# Editing a minibinder against SecB

Our target is the protein-export protein SecB from Erythrobacter litoralis.

Here is its sequence: MADEGDVLTDLDMDPAAGGNGADNRPTAGFITQYIKDMSVENPNAPGVYQWQEQPQIDLQFNIGANAVNEEVTEVELKINVEAKTDQGALYIIELVYAGLVGIRNLGDDQAHMFVYAEAPRILFPFARRVIADATRDLGFQPLMLDPIDFNGLYMQRLQQKAAEEAQGEGGETPAGDA

And here is the 63-residue minibinder we start from: PIWIIEIMIRAMRDLRERRDNGEGPEEIRRMLRALRPALEQFLREYPDDEEAREAAEEAMAIQ

In silico complex, binder last:
Amino acid sequence: MADEGDVLTDLDMDPAAGGNGADNRPTAGFITQYIKDMSVENPNAPGVYQWQEQPQIDLQFNIGANAVNEEVTEVELKINVEAKTDQGALYIIELVYAGLVGIRNLGDDQAHMFVYAEAPRILFPFARRVIADATRDLGFQPLMLDPIDFNGLYMQRLQQKAAEEAQGEGGETPAGDA
Amino acid sequence: PIWIIEIMIRAMRDLRERRDNGEGPEEIRRMLRALRPALEQFLREYPDDEEAREAAEEAMAIQ
Repeated sequence: MADEGDVLTDLDMDPAAGGNGADNRPTAGFITQYIKDMSVENPNAPGVYQWQEQPQIDLQFNIGANAVNEEVTEVELKINVEAKTDQGALYIIELVYAGLVGIRNLGDDQAHMFVYAEAPRILFPFARRVIADATRDLGFQPLMLDPIDFNGLYMQRLQQKAAEEAQGEGGETPAGDA
Repeated sequence: PIWIIEIMIRAMRDLRERRDNGEGPEEIRRMLRALRPALEQFLREYPDDEEAREAAEEAMAIQ
């Protein structure tokens, strides 16, 4: 009993100087977002609007990152969409939807996860809207992209990377020979 | 939030150095175009912070 008051009082260590505490807190957030690049093609208009076959949608995405400095990174969500039938393409869309993210006081692993999982998750609904609007304006039924589990994909990549490193270490490790 | 203003100011300065060093001038111009209105929007939310406004105006004059 006797010393708990002393510990609480003197060892506050200046949380009232809060600026130091706020400066040290792990923080991440979006500064801004934008369409970095977009290509939209309607190569078989106007004949394409008479085609009867339901198109097959081919969707590919990639995540890129470009450091500005130690605290700011541009995260790129790259989405490629092709709608096609046996008669040819209805449309081809290539979108780079990007955002500037600020990161402060995160460890390298936490920052990597924010850039490659959390930021794409936040950007995705906006990129989805851009694509839906584009497909509608091309004269087709709007394409609403299905949700993507970016956190799940990130964790899967970590497991694959760990397995590849273990396989490489096993190949380089002479444990069977020792 | 104030920490975002601070890092935007530092980012604009760092982009200036990269531009002066000849790094990707189109990409740097795009990033500066994105940062300027974002910084202006955040400064409108903190009209009484004279130090932040002065630092931001200096950083934006690099444009």

Every structure and outcome here is computed rather than measured, with binding predicted from modelled interfaces.

## Step 1: p.Arg10Glu

We begin in the binder's first helix, reversing a charge with p.Arg10Glu. The starting design, our baseline, has no reliable placement on SecB, so I can't tell you what Arg10 touches.

Predicted binding moves in neither direction to speak of. The variant is just as hard to place, leaving no contacts to interpret, and we keep Arg10.

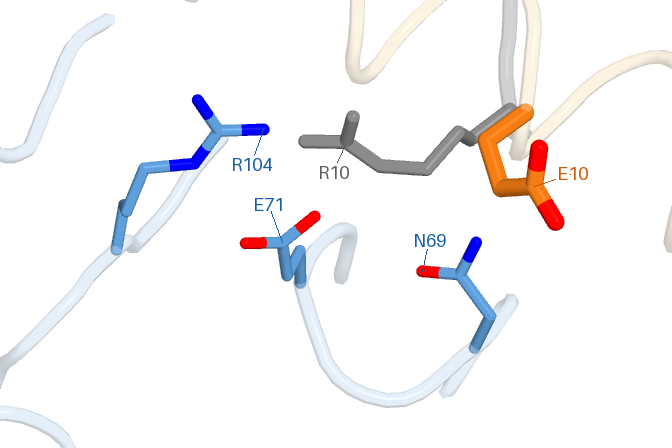
Here is p.Arg10Glu, with the old side chain in gray, the new one in orange, and target Asn69, Glu71 and Arg104 in blue. The close-ups each come from a single predicted structure, whose polar contacts are dashed; the text counts only contacts that most of the models share.

## Step 2: p.Arg18Thr

Further along that helix, p.Arg18Thr replaces another arginine whose partners are unknown. This variant is predicted to bind the target worse.

Its pose is uncertain too. Threonine branches close to the backbone and tends to suit helices poorly, which may be the cost. The baseline stands.

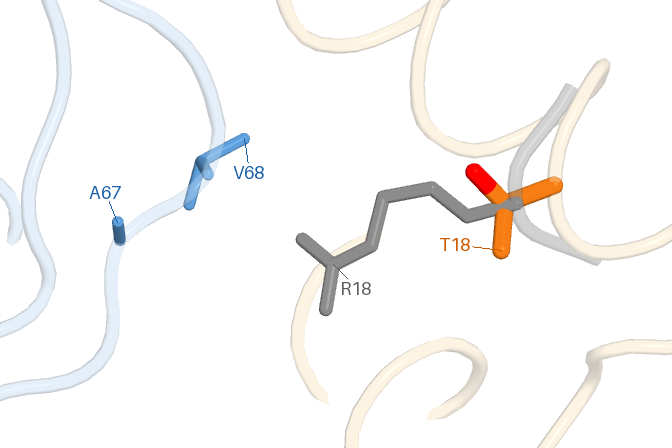
This is p.Arg18Thr with target Ala67 and Val68.

## Step 3: p.Arg10Ser

Back at binder Arg10, still without known contacts, p.Arg10Ser brings in a small polar side chain. We can expect slightly weaker binding than the baseline's.

No dependable pose emerges. Perhaps serine supports the helix less well than arginine or glutamate, and we leave it behind.

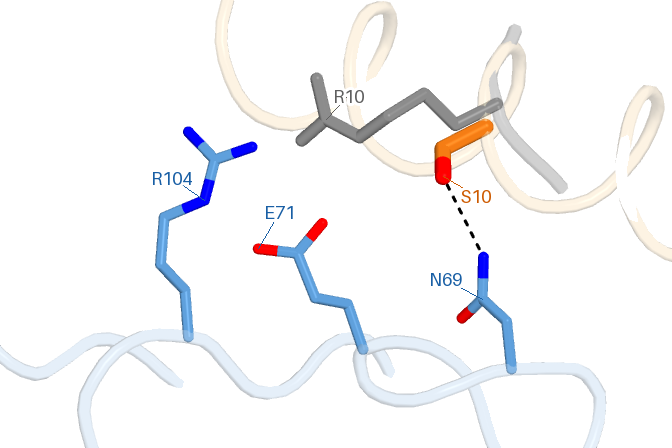
Here p.Arg10Ser appears with target Asn69, Glu71 and Arg104.

## Step 4: p.Trp3Pro, p.Ile7Phe, p.Met31Leu and p.Gln41Arg

Now we combine p.Trp3Pro and p.Ile7Phe in the first helix with p.Met31Leu and p.Gln41Arg in the second. None of the old residues has contacts we can trust.

Following these edits, the modelled complex shows impaired binding. With the pose unresolved and everything changed together, I can't single out a cause. We drop the set.

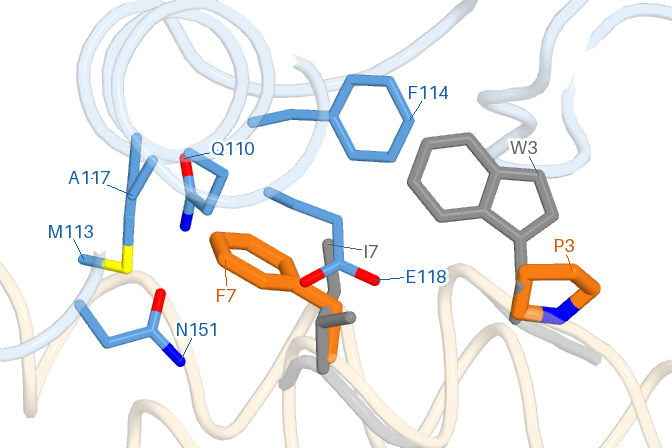
We see p.Ile7Phe and p.Trp3Pro, the old binder laid onto the new pose, with target residues including Met113, Phe114 and Glu118.

## Step 5: p.Trp3Phe

Near the start of the first helix, p.Trp3Phe swaps a tryptophan of unknown contacts for a smaller aromatic residue. As I read the prediction, this is a loss for binding.

There is still no trustworthy interface to explain why, and Trp3 stays.

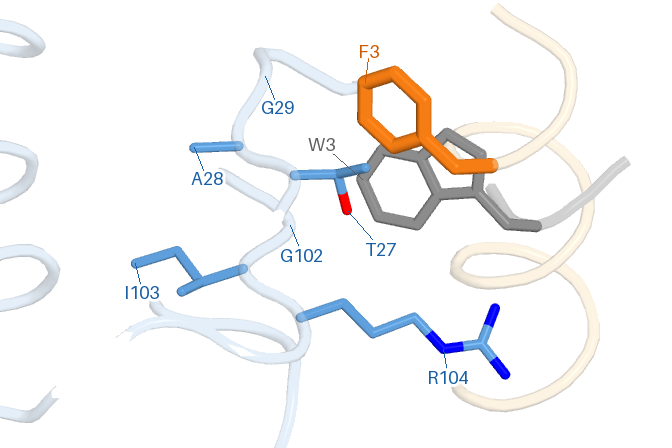
This view shows p.Trp3Phe with target residues including Thr27, Gly102 and Arg104.

## Step 6: p.Arg30Glu

In the second helix, p.Arg30Glu reverses the charge of an arginine whose neighbors we can't yet assign. By the model's reckoning, the variant is about as good a binder as the baseline.

Its placement remains doubtful, so we learn little about charge preference here. We retain Arg30.

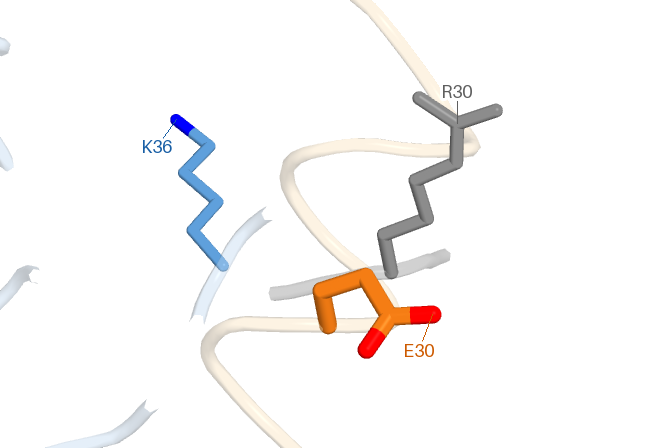
Here is p.Arg30Glu with target Lys36.

## Step 7: p.Arg10Ile

With p.Arg10Ile, the first helix's Arg10, its partners still undefined, gives way to a branched hydrocarbon. The predicted direction for binding is downward.

Again we lack a firm pose, but compare the variants: glutamate is tolerated, serine costs a little, and isoleucine costs more. My inference is that this position prefers a long, charged, helix-friendly residue. The baseline is unchanged.

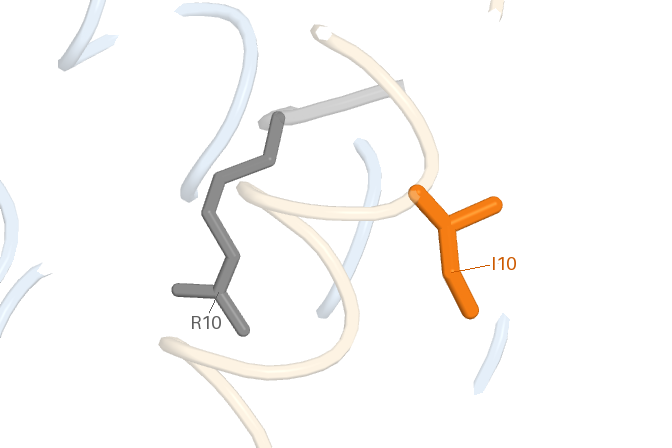
For p.Arg10Ile, the old binder is laid onto the new pose, with no target residue close enough to draw.

## Step 8: p.Ala34Ile

In the middle of the second helix, p.Ala34Ile enlarges an alanine with no established contacts. This variant is predicted to bind the target far better.

We now have a pose to read, with binder Ile34 nestled against target Tyr34 and Leu100, both on strands. An aromatic ring and a leucine offer a greasy surface, which isoleucine probably covers in a way alanine's methyl group cannot. That may be what settles the binder into place. This becomes our baseline.

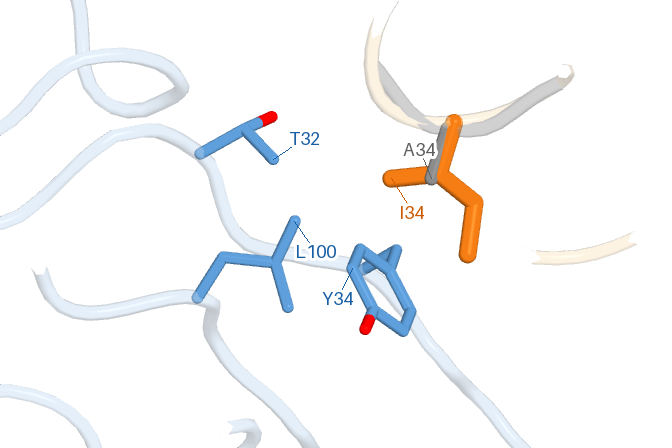
We see p.Ala34Ile, the old binder laid onto the new pose, with target Thr32, Tyr34 and Leu100.

## Step 9: p.Trp3His

Next comes p.Trp3His. In this baseline, binder Trp3 lies across target Thr27, Ala28, Gly29, Gly102 and Arg104. The variant is expected to bind on par with the baseline.

His3 touches and hydrogen-bonds to target Asp23, Arg25 and Thr27. Binder Ile4 reaches target Thr27, and binder Ala11 meets target Val72. Meanwhile, binder Arg10 leaves the like charge of target Arg104 and forms a salt bridge with target Glu70. These gains plausibly just offset the loss of tryptophan's broad surface. We keep Trp3.

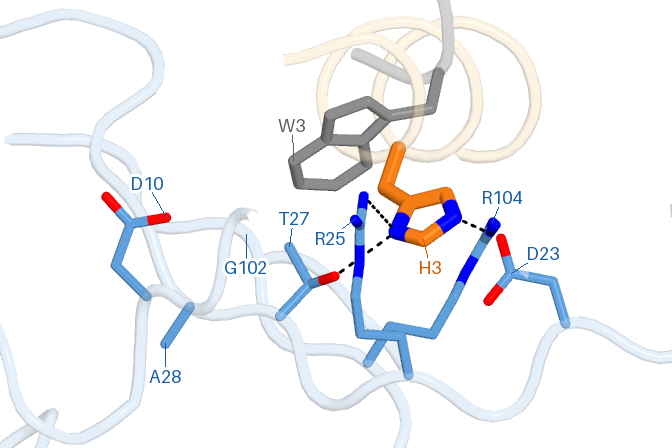
Here is p.Trp3His with target residues including Asp23, Arg25, Thr27 and Arg104.

## Step 10: p.Ile4Val

Next door, p.Ile4Val trims a side chain that only grazes target Gly29, Phe30 and Ile31. After the edit, the complex shows essentially unchanged binding in the prediction.

Val4 rests on target Ile31, and binder Ala11 and Asp14 pick up target Val72 and Asn69, respectively. However, binder Ile7 loses target Gly102, binder Phe42 loses target Ile31, and binder Glu6 approaches the like-charged target Asp23. It looks like an even trade, and Ile4 stays.

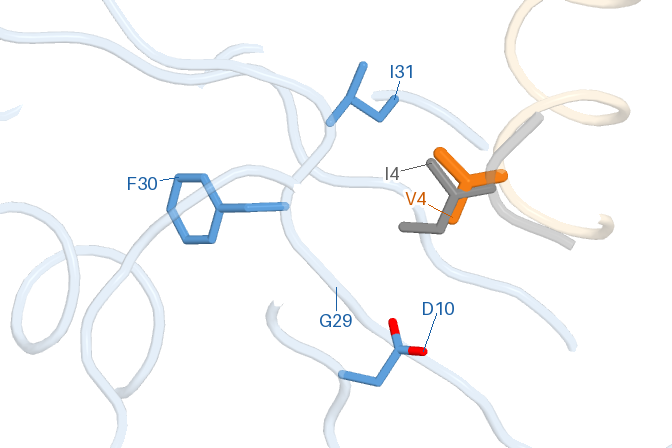
This is p.Ile4Val with target Asp10, Gly29, Phe30 and Ile31.

## Step 11: p.Arg18Lys

Toward the end of the first helix, p.Arg18Lys keeps the positive charge of a residue that just brushes target Val68. The way I see it, this is a slight predicted gain for binding.

Lys18 donates a hydrogen bond to the backbone of Val68, in a target loop. Binder Ala11 also settles against target Val72, and binder Asp14 against target Asn69. Lysine may fit this loop a little more neatly than arginine, while keeping the reach and helical preference that threonine lacks. We carry it forward.

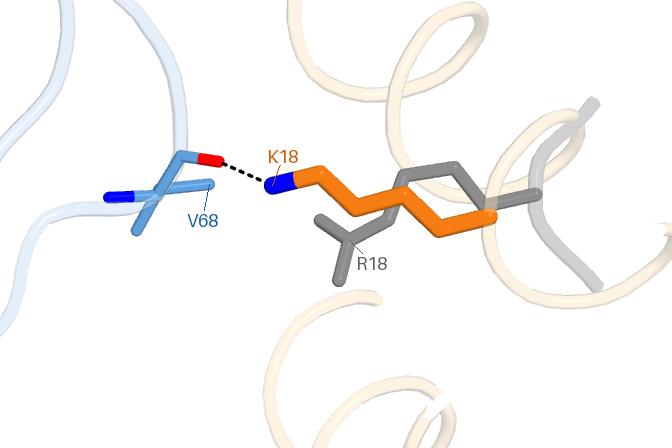
Here p.Arg18Lys is drawn with target Val68.

## Step 12: p.Pro1Val, p.Ile2Leu, p.Trp3His and p.Met8Ala

We now take p.Pro1Val at the binder's tip, with p.Ile2Leu, p.Trp3His and p.Met8Ala in the first helix. Pro1 and Ile2 have no lasting partners, Trp3 covers its patch around target Thr27 and Gly102, and Met8 leans on target Ile31. In the model's estimation, this variant is a weaker binder than the baseline.

Binder Val1 and Leu2 touch target Val7 and Met13, respectively. His3 hydrogen-bonds to target Asp23, Arg25 and Thr27, and Ala8 still meets target Ile31. Binder Ile4 and Ile7 gain packing, but binder Arg10 loses a salt bridge to target Glu71, and binder Asp14 leaves target Asn69. Shrinking both Trp3 and Met8 may remove too much nonpolar surface, though this step cannot separate the edits. We keep none.

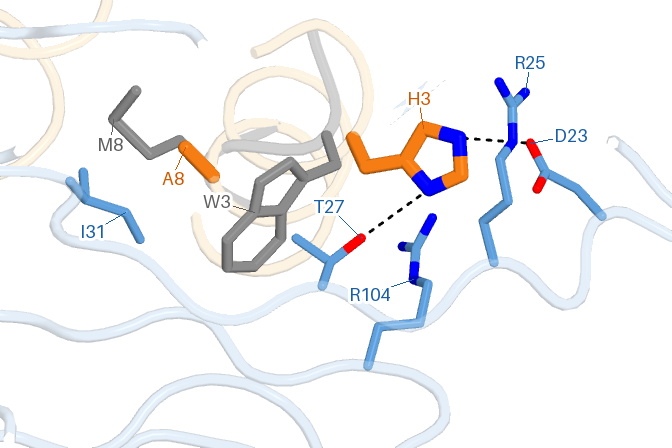
We see p.Trp3His and p.Met8Ala, the old binder laid onto the new pose, with target Asp23, Arg25, Thr27, Ile31 and Arg104.

## Step 13: p.Trp3His

Here is p.Trp3His alone, now with Lys18 in the baseline. Trp3 again starts against target Thr27, Ala28, Gly29, Gly102 and Arg104. In short, predicted binding goes down.

This time His3 touches and hydrogen-bonds to target Thr27 only. Binder Ile4 gains target Thr27, and binder Gln41 finds target Gly5 and Asp6. But binder Lys18 loses its backbone hydrogen bond, and binder Arg10, although clear of target Arg104, loses its bridge to target Glu71. A looser hold on that loop could explain why an edit that is neutral in step 9 is costly here. The baseline holds.

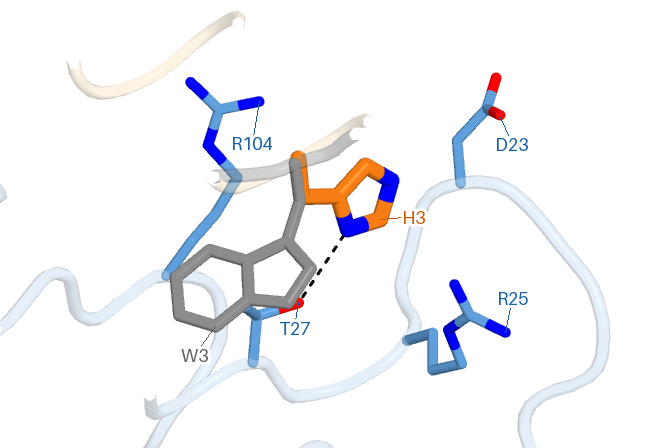
This is p.Trp3His, the old binder laid onto the new pose, with target Asp23, Arg25, Thr27 and Arg104.

## Step 14: p.Ile2Leu, p.Trp3His, p.Met31Leu and p.Gln41Arg

This step joins p.Ile2Leu and p.Trp3His in the first helix to p.Met31Leu and p.Gln41Arg in the second. Beforehand, Trp3 occupies its usual patch, Met31 touches target Val68 and Leu100, and Ile2 and Gln41 make no consistent contact. Following these edits, the modelled complex shows improved binding.

His3 hydrogen-bonds to target Asp23 and Thr27 and also lies against target Arg25 and Arg104. Leu31 retains only target Val68, Leu2 stays unengaged, and binder Ile4 gains target Thr27. Arg41 hydrogen-bonds to the backbone of target Ile31, a job that suits arginine's long reach.

Since histidine alone lowers predicted binding on this same baseline, the gain seems to need at least one of its companions, though I can't say which. The whole set enters the baseline.

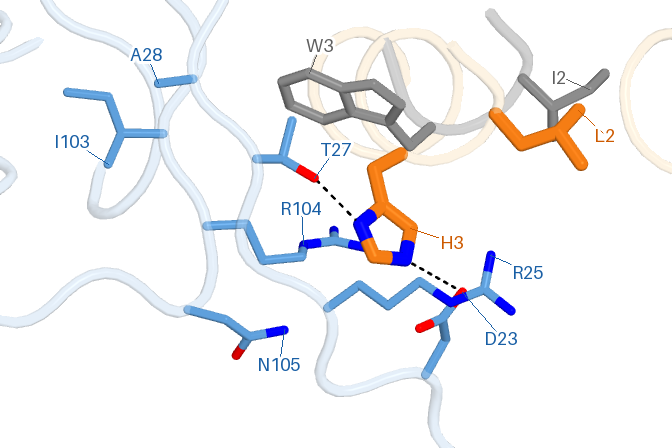
Here are p.Trp3His and p.Ile2Leu with target residues including Asp23, Arg25, Thr27 and Arg104.

## Step 15: p.Met60Leu

Over in the third helix, p.Met60Leu replaces a methionine that has no regular contact with SecB. I read the computed result as a gain for binding.

Leu60 has no regular contact either, so the interface doesn't explain this. Leucine is less flexible and might steady the binder's own fold, but that is a guess. We adopt it.

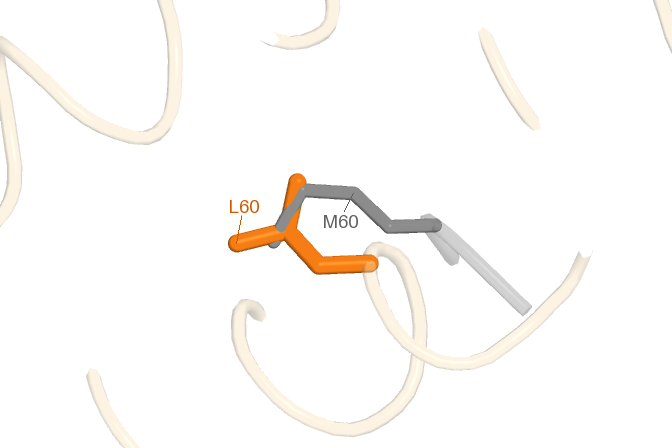
For p.Met60Leu, the old binder is laid onto the new pose, and no target residue lies near enough to show.

## Step 16: p.His3Pro, p.Ile4Leu, p.Ile28Val and p.Ala59Gly

Now consider p.His3Pro, p.Ile4Leu, p.Ile28Val and p.Ala59Gly. In the current baseline, His3 hydrogen-bonds to target Thr27 and touches target Arg104, while Ile4 sits on target Thr27 and Gly29. Ile28 and Ala59, in the second and third helices, lack stable target partners. We can expect binding about level with the baseline's.

Pro3 touches target Thr27 without the hydrogen bond, and Leu4 adds target Gly102. Val28 and Gly59 remain off the interface. Binder Pro1, Tyr46 and Asp49 pick up target Met1, while binder Phe42 loses target Ile31. Gains and losses may cancel, and we stay with the baseline.

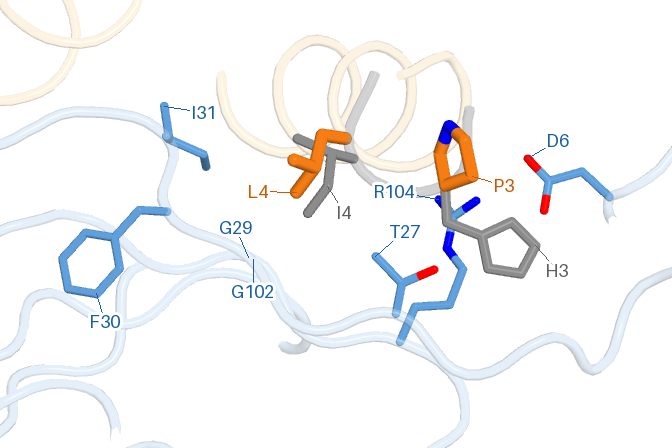
We see p.Ile4Leu and p.His3Pro with target residues including Thr27, Gly29, Gly102 and Arg104.

## Step 17: p.Ile7Phe

In the first helix, p.Ile7Phe puts an aromatic ring where isoleucine meets target Glu71, Gly102 and Arg104. The variant is predicted to bind the target worse.

Phe7 keeps those neighbors and adds target Thr27, Ile31, Val72 and Ile103. But binder His3 switches its hydrogen bond from target Thr27 to Arg25, binder Ile4 shifts from target Thr27 to Ile31, and binder Ile34 loses target Leu100. The ring seems to wedge other residues out of position, so touching more of the target need not mean fitting it better. Ile7 stays.

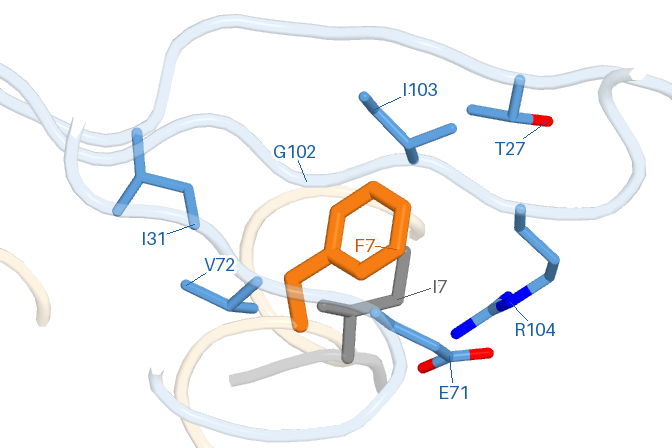
This is p.Ile7Phe with target residues including Ile31, Glu71, Val72, Gly102 and Arg104.

## Step 18: p.Pro1Val

At the binder's amino terminus, p.Pro1Val replaces a loop proline with no persistent target contact. By the model's reckoning, this is a weaker binder than the baseline.

Val1 merely skims target Leu8 and Asp10. Binder Arg10 gains contact with target Glu71, and binder Arg41 forms a salt bridge with target Asp6. These contacts don't account for the decline. We keep Pro1.

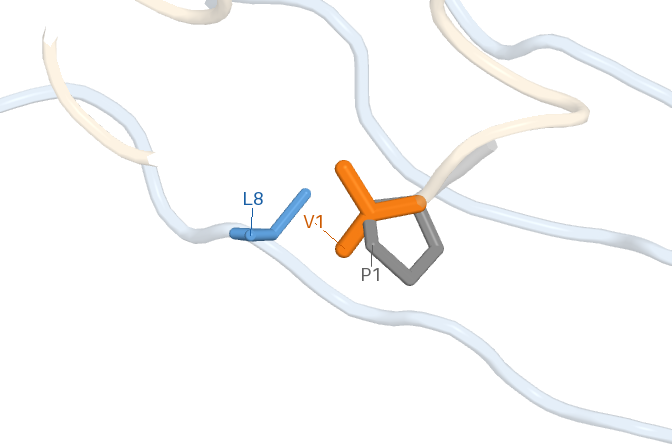
Here is p.Pro1Val, the old binder laid onto the new pose, with target Leu8.

## What SecB wants from a binder

The best design overall comes from step 15 and carries p.Ile2Leu, p.Trp3His, p.Arg18Lys, p.Met31Leu, p.Ala34Ile, p.Gln41Arg and p.Met60Leu. It is predicted to bind far better than the start, with moderate confidence in its modelled interface.

Here is its sequence: PLHIIEIMIRAMRDLREKRDNGEGPEEIRRLLRILRPALERFLREYPDDEEAREAAEEALAIQ

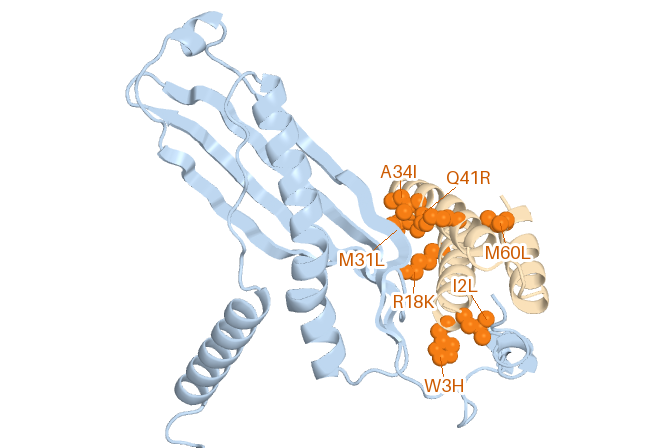
The whole final complex shows the target in pale blue and the binder in pale orange, with side chains that differ from the start as orange spheres.

The predictions favor two helices laying nonpolar side chains across SecB's strands. The clearest preference is for a substantial aliphatic residue at binder position 34, against target Tyr34 and Leu100. Around it, binder Leu35 meets target Leu100, binder Leu15 and Leu31 meet target Val68, and binder Met8 and Phe42 meet target Ile31. Medium-sized aliphatic residues suit binder positions 4 and 7, over target Gly29 and Gly102.

At the rim, the favored design uses polar side chains. Binder Lys18 and Arg41 reach the target backbone at Val68 and Ile31, while binder His3 and Asp14 hydrogen-bond to target Thr27 and Asn69. Binder Glu6, Arg10 and Arg30 form salt bridges with target Arg104, Glu70 and Glu74, respectively. Remember that His3 and Arg41 earn their places only within a group, and that Leu60 is favored for reasons the contacts don't reveal.

As for what to avoid, the predictions argue against phenylalanine at binder position 7 and valine at position 1, and give no support to histidine at position 3 as a lone edit. On the unplaced starting design, they also disfavor phenylalanine at 3, threonine at 18, and isoleucine or, mildly, serine at 10. Above all, they favor covering the target's Tyr34 and Leu100 patch and keeping that fit intact as the rim changes.